# Mutating a nanobody against a Brucellaceae DUF982 protein

The target was a DUF982 domain-containing protein from Brucellaceae.

Target sequence: MPFRGNKYQGTYAPEDLRVLQVAYNRCCAVLDRCPTTHEDKEILARAIIRTYVSGAHDPDKIAEIVAKLELARV

Starting nanobody, numbered sequentially along the chain: QVQLQESGGGLVQAGGSLRLSCAASGTIFDVDMMGWYRQAPGKERELVAGILSDGGTGYADSVKGRFTISRDNAKNTVYLQMNSLKPEDTAVYYCAVLLIGPSDDVTFVFYWGQGTQVTVSS

A model of the two together, with the target as the first chain:
């Protein structure tokens, strides 16, 4: 299998990968935004990554933090 | 595809220092985060330190003040300076990169190195 045991999405994707995806999807739902919108995708995805790197690893908490920050920007 | 080449692991006495390096190569230019994870025997893999493309950093509480992450964006290389090492820092350290995939959908993608053993003896 060319991509079996690969270092990204797959059977052995790390728990952190799932956390990031769940957080992103939850954040989009809270903001009532389409997750495939290009502009929102990059802004929100990078905010999710930044929050994760800063130490928040619970997807609901990450989504809450990022959604609050995004809503406060108006 | 991204390939990660790690170096700098080894055996060191408690209180000592090591510097880990990891070069990322391949077809991907827009790496959103580079970082280091570690996995000690019987424990889950944990994020130790990460650095974003804009230079922002984050550290696990257990290493703050002792470890410093840095990157050379021109070389897609990340470094982890580990000072004041403790036996509890003993683990396999994995270089990792995180990026948003090339599709219109948000897809978080990790690439991992093979790991380098760090052993801190008392």
């Amino acid at each position: 299998m060319p991509f079996r045991g690969n270092k990204y999405q797959g059977t052995y994707a790390p728990e952190d990968l799932r956390v990031l995806q769940v957080a992103y999807n939850r954040c989009c739902a809270v903001l009532d935004r389409c997750p495939t919108t290009h502009e929102d995708k990059e802004i929100l995805a990078r905010a999710i990554i930044r929050t994760y790197v800063s130490g928040a690893h619970d997807p609901d908490k990450i989504a809450e933090i990022v959604a609050k920050l995004e809503l406060a920007r108006v | 595809q991204v390939q990660l080449q790690e170096s700098g692991g080894g055996l060191v006495q408690a209180g000592g220092s090591l510097r880990l390096s990891c070069a990322a190569s391949g077809t991907i230019f827009d790496v959103d985060m580079m970082g280091w994870y570690r996995q000690a025997p019987g424990k889950e893999r944990e994020l130790v330190a990460g650095i974003l493309s804009d230079g922002g950093t984050g550290y696990a509480d257990s290493v703050k003040g002792r470890f410093t992450i840095s990157r050379d964006n021109a070389k897609n290389t990340v470094y982890l300076q580990m000072n004041s090492l403790k036996p509890e820092d003993t683990a396999v350290y994995y270089c990792a990169v995180l990026l948003i995939g090339p599709s219109d959908d948000v897809t978080f993608v990790f690439y991992w190195g093979q790991g380098t053993q760090v052993t801190v003896s008392s």

All structures here were computed, and so was every verdict on whether a mutation helped or hurt binding; nothing was measured.

## L to T at position 98, F to M at 108, F to I at 110

These CDR3 mutations brought a large predicted loss against the starting design. Originally, L98 rested on the target's L20 and I49, F108 lay against its L20, Q21, Y24, A45, I48 and I49, and F110 covered its P14, D16, L17 and L20. The variant could not be placed reliably. Removing both rings and making position 98 more polar probably left this largely hydrophobic surface poorly covered.

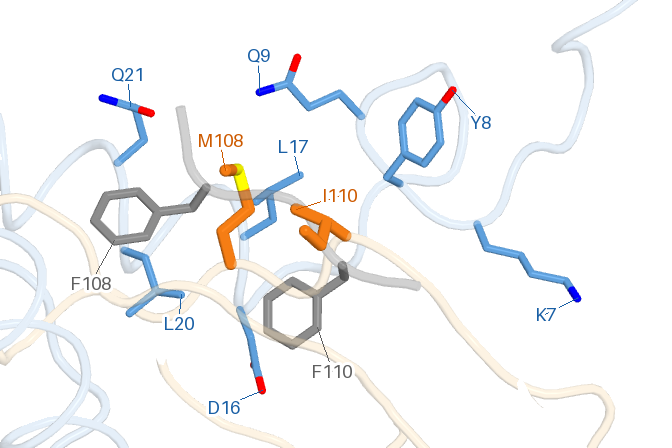
F to M at 108 and F to I at 110, laid onto the earlier pose near target L17, L20 and Q21, with old side chains gray, new ones orange and target residues blue. Throughout, dashed lines are the polar contacts of just the one model drawn; the text goes by what most predictions agree on, which may be fewer bonds.

## L to M at position 52, V to M at 109

Predicted binding was essentially unchanged, so the starting design remained the incumbent. In CDR2, M52 kept leucine's contacts with the target's R50 and V53 and also reached its I49. In CDR3, M109 gave up a faint touch on the target's L17. Elsewhere, binder W112 picked up target G10 while binder F108 lost target I48. Methionine seems an acceptable hydrophobic stand-in at 52.

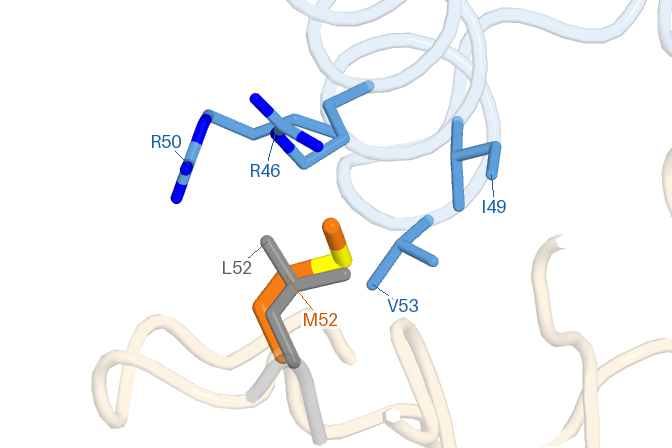
L to M at 52, beside target I49, R50 and V53.

## D to Q at position 32, G to L at 50, I to V at 100

The result was a predicted loss. D32 in CDR1 had formed a salt bridge with the target's R46 and leaned on its I49, while I100 in CDR3 met its A45 and I49. G50 in CDR2 only grazed target V53. No dependable pose emerged, but neutral glutamine cannot form that salt bridge, valine offers less surface, and leucine may crowd a site that held glycine.

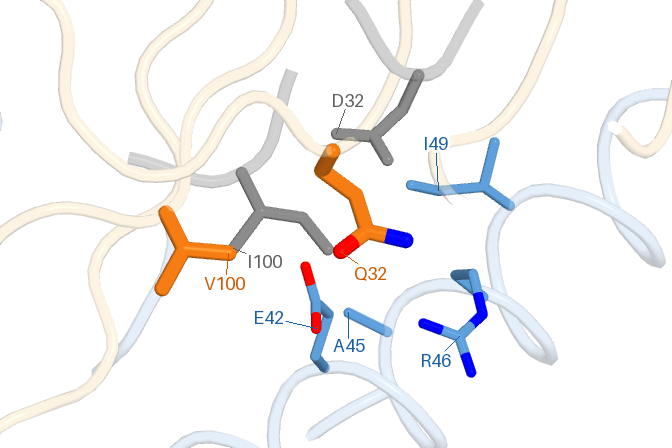
D to Q at 32 and I to V at 100, with target A45, R46 and I49.

## P to S at position 102, V to I at 106, T to I at 107

This CDR3 variant delivered a predicted gain and became the incumbent. I106 kept valine's contacts with the target's Y24, K41 and A45 and added its E42, although a backbone hydrogen bond to its Q21 was absent from this model. Position 102 made no lasting contact before or after, and I107 only brushed target N6 and Q21. Fuller packing at 106 is a plausible contributor, but it was not tested alone.

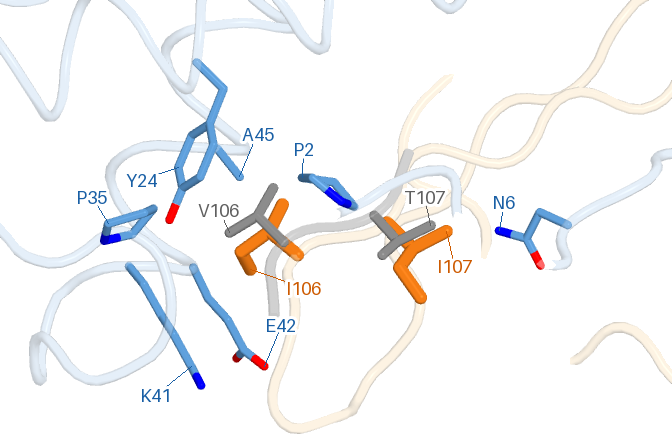
V to I at 106 and T to I at 107, with target Y24, K41, E42 and A45.

## D to L at position 105, F to Y at 108, F to I at 110

A large predicted loss followed, with no trustworthy pose. D105 had been marginal, skimming the target's R4 and T36, whereas both phenylalanines lay against its L20 and nearby residues. Tyrosine's hydroxyl may be hard to accommodate in the nonpolar site around 108, and isoleucine lacks the broad face of F110.

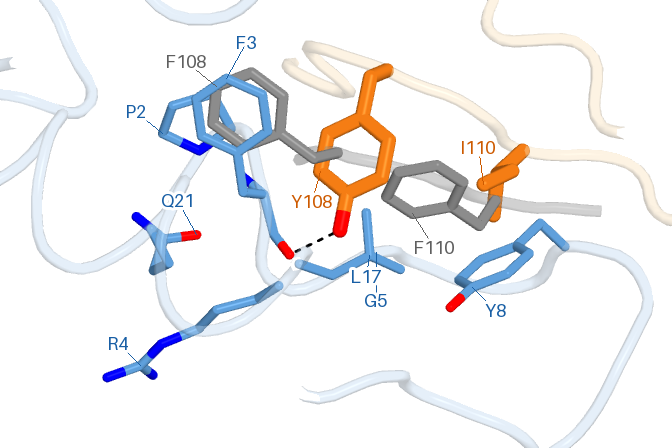
F to Y at 108 and F to I at 110, with target Y8, L17 and Q21.

## L to E at position 52, I to Y at 100, Y to F at 111

Here too the predicted loss was large, and the binding mode was unresolved. In the incumbent, L52 sat against the target's R50 and V53, I100 against its A45, R46 and I49, and Y111 against its Y8 and Q9. Glutamate would put a charge beside a valine, and tyrosine may be too bulky for position 100.

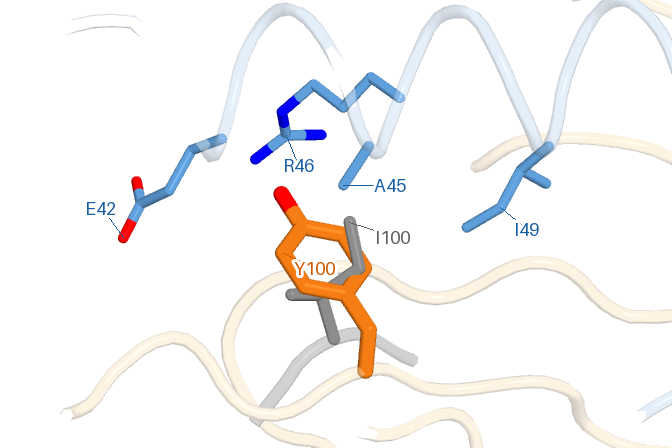
I to Y at 100, near target A45, R46 and I49.

## D to G at position 104, D to P at 105

Replacing both CDR3 aspartates produced a predicted gain and a new incumbent. G104 preserved the backbone hydrogen bond to the target's K41, and P105 settled against its T36, which aspartate had only skimmed. Binder S102 now hydrogen-bonded to target E42 and took over a backbone bond to target K41 from binder S103. Farther away, framework R45 gained target Y12, while framework L47 and W112 lost target H57 and Y8, respectively. Glycine's freedom and proline's rigidity may together shape a better-fitting turn.

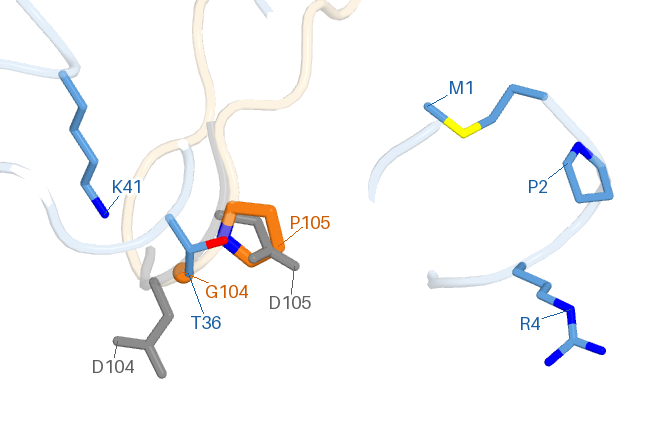
D to G at 104 and D to P at 105, with target T36 and K41.

## D to Q at position 32, G to L at 58, P to N at 105

This combination suffered a large predicted loss and could not be positioned with confidence. It removed the charge that paired D32 with the target's R46, along with the proline resting on its T36. It also added bulk at G58 in CDR2, which had been just within reach of target V53. Any of these could have contributed.

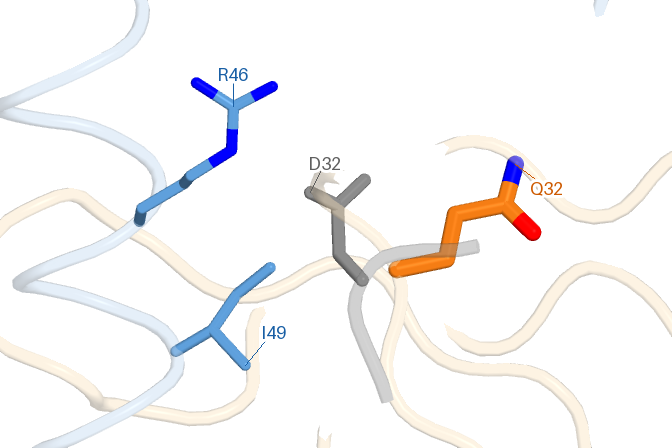
D to Q at 32, laid onto the earlier pose beside target R46 and I49.

## G to S at position 50, L to H at 52, I to T at 100

The predicted loss was large. S50 grazed the target's V53 as glycine had, but H52 lost that valine and kept only target R50. T100 made just faint contact with target A45 and I49, where isoleucine had fitted closely and reached R46 too. The nanobody shifted, forming new hydrogen bonds to target Q9 and Y12 while its framework Y37 and L47 came away from target Y52. Polar replacements at 52 and 100 probably loosened the hydrophobic fit.

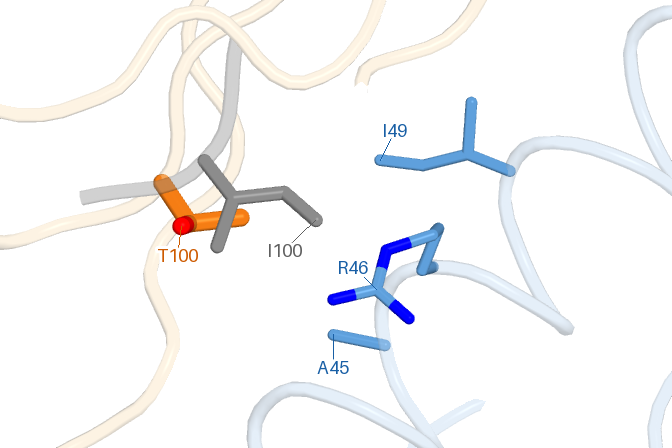
I to T at 100, with target A45, R46 and I49.

## D to E at position 32, S to G at 103

This pair came out as a predicted loss. E32 retained the salt bridge with the target's R46 and the contact with its I49, and now also lay along the arginine. G103 brushed target K41 and E42, where serine had made no consistent contact. Meanwhile, binder I100 lost target R46, and binder S102 lost its backbone bond to target K41. A second consecutive glycine may have made the loop too flexible.

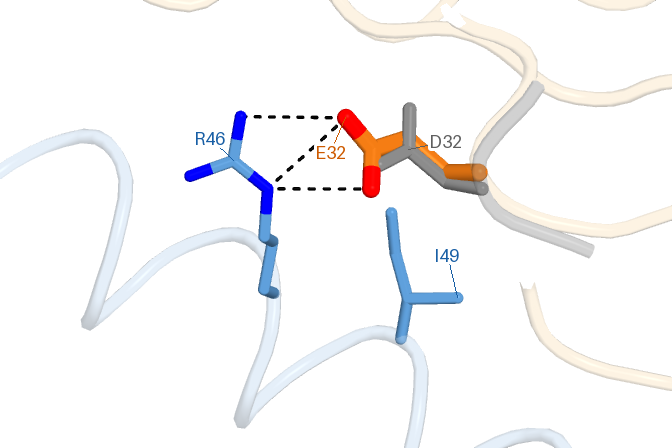
D to E at 32, beside target R46 and I49.

## S to Q at position 103, P to N at 105

These CDR3 mutations led to a large predicted loss and no credible pose. S103 had no regular partner on the target, so contacts say little about its role. Asparagine at 105 gave up the ring that met target T36 and restrained the backbone, which may have unsettled the turn.

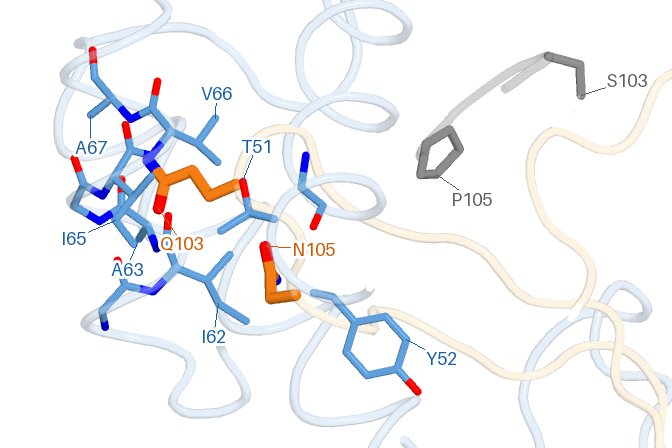
P to N at 105 and S to Q at 103, laid onto the earlier pose, with target residues including I48, T51, Y52 and K61.

## L to Q at position 52, F to S at 108

The variant showed a large predicted loss, and its placement was uncertain. Both mutations exchanged hydrophobic side chains for polar ones. Serine is much too small to fill the space F108 occupied among the target's L20, Y24, A45, I48 and I49, and glutamine is probably a poorer partner than leucine for its V53.

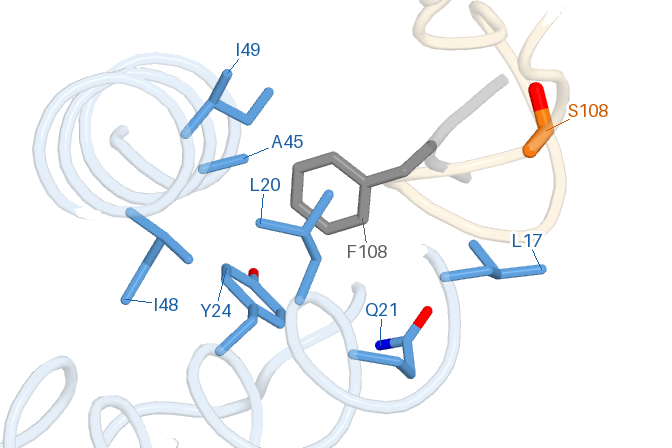
F to S at 108, with target L20, Y24, A45, I48 and I49.

## T to S at position 57, F to Y at 108, F to L at 110

Conservative as they look, these mutations caused a large predicted loss, leaving no reliable pose. T57 in CDR2 had scarcely met the target's V53, so suspicion falls on the phenylalanines, which covered its L20 and surroundings. Keeping an aromatic ring at 108 and a hydrophobic side chain at 110 was not enough in this combination.

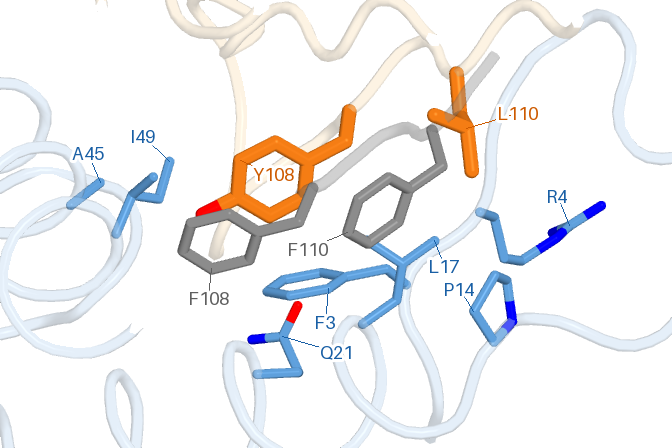
F to Y at 108 and F to L at 110, with target P14, L17, Q21 and I49.

## S to E at position 102, I to V at 106, F to Q at 108

Another large predicted loss resulted, without a settled pose. S102 had hydrogen-bonded to the target's E42, which a glutamate would tend to repel. I106 had touched the same residue, and glutamine at 108 put an amide into a mostly hydrophobic site. Valine at 106 had been compatible with the starting pose, making the other mutations likelier causes.

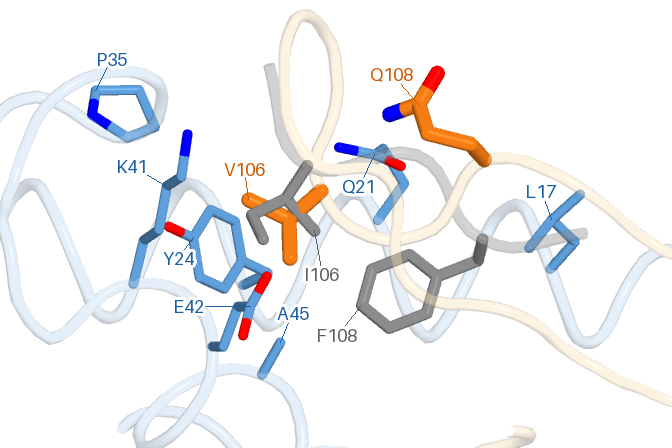
I to V at 106 and F to Q at 108, with target Q21, Y24, E42 and A45.

## Y to S at position 59, L to F at 98, F to L at 110

This variant registered a large predicted loss and could not be modelled convincingly on the target. Y59 in CDR2 had only glanced off target V53. L98 had fitted against the target's L20 and I49, and F110 against its P14, L17 and L20. Exchanging their side chains preserved the overall hydrophobicity, which suggests that shape matters here as well.

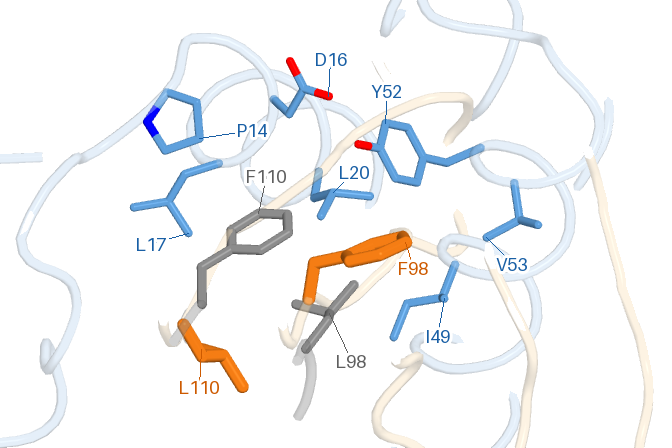
F to L at 110 and L to F at 98, laid onto the earlier pose near target P14, L17, L20 and I49.

## D to E at position 32, M to T at 34, G to E at 101

The outcome was a predicted gain, and this variant took over as incumbent. E32 again kept the salt bridge and added packing against the target's R46, while staying on its I49. Neither position 34 in CDR1 nor 101 in CDR3 engaged the target consistently, before or after. Because E32 had also appeared in a losing variant, the contacts do not fully explain the gain; T34 and E101 may have acted indirectly.

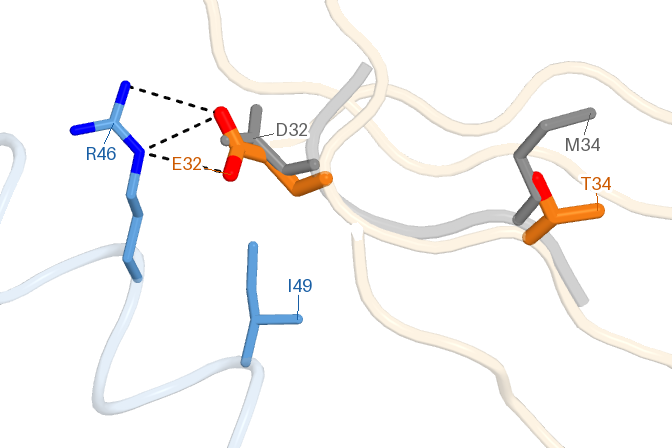
D to E at 32 and M to T at 34, with target R46 and I49.

## L to D at position 52, S to D at 103

Adding these aspartates gave a predicted loss, and the pose moved. D52 still touched the target's R50 but formed no salt bridge with it and lost its V53. D103 dropped serine's slight contact with target K41. Nearby positive charges did not reward the new acids, and position 52 appears better served by a nonpolar side chain.

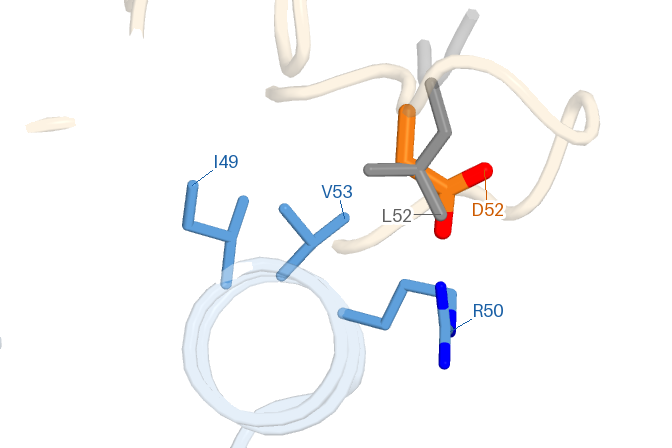
L to D at 52, beside target I49, R50 and V53.

## E to D at position 32, I to A at 106, Y to M at 111

The incumbent stayed, as this variant incurred a large predicted loss. A106 lost isoleucine's contacts with the target's Y24, K41, E42 and A45, along with its backbone bond to target Q21. D32 kept the salt bridge to target R46 but shed the packing around it. M111 gained target Y8, while binder F110 lost target D16. The vacated site at 106 is the likeliest cause.

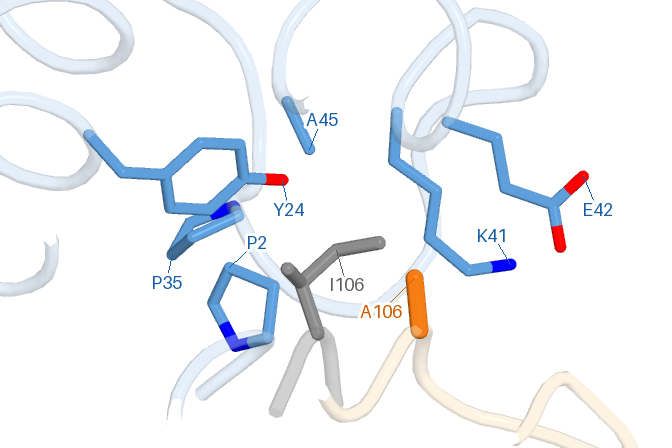
I to A at 106, with target Y24, K41, E42 and A45.

## The best design

The best design was the variant that introduced E32, T34 and E101, carrying forward S102, G104, P105, I106 and I107. It showed a large predicted gain over the start, with a confidently modelled interface.

Final sequence: QVQLQESGGGLVQAGGSLRLSCAASGTIFDVEMTGWYRQAPGKERELVAGILSDGGTGYADSVKGRFTISRDNAKNTVYLQMNSLKPEDTAVYYCAVLLIESSGPIIFVFYWGQGTQVTVSS

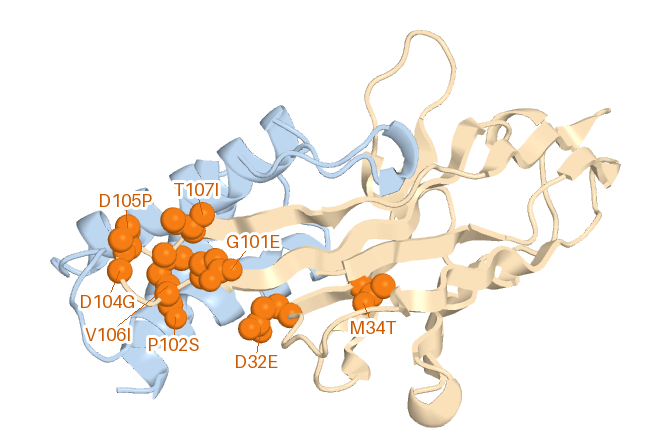
The whole final complex, with the target pale blue, the binder pale orange and side chains that differ from the start as orange spheres.

## What this target wants from a binder

The predictions favor a hydrophobic CDR3 face: L98, I100, I106, F108 and F110, covering the target's L17, L20, Y24, A45 and I49. Every variant that replaced either phenylalanine lost heavily, although each carried other mutations too. The favored turn holds S102, G104 and P105 against the target's T36, K41 and E42, with serine kept at 103.

Beside that face, the models favor acids at binder positions 32 and 54, paired with target R46 and R50. They favor leucine or methionine at 52, which joins binder M33 on target V53. Framework Y37 and L47 hold target Y52, while framework W112 and Q114 hydrogen-bond to the backbone of target T11 and K7.

The predictions argue against polar or charged residues at 52, neutralizing 32, replacing I100 or P105, shrinking 106 to alanine, and treating the two phenylalanines as interchangeable with similar side chains.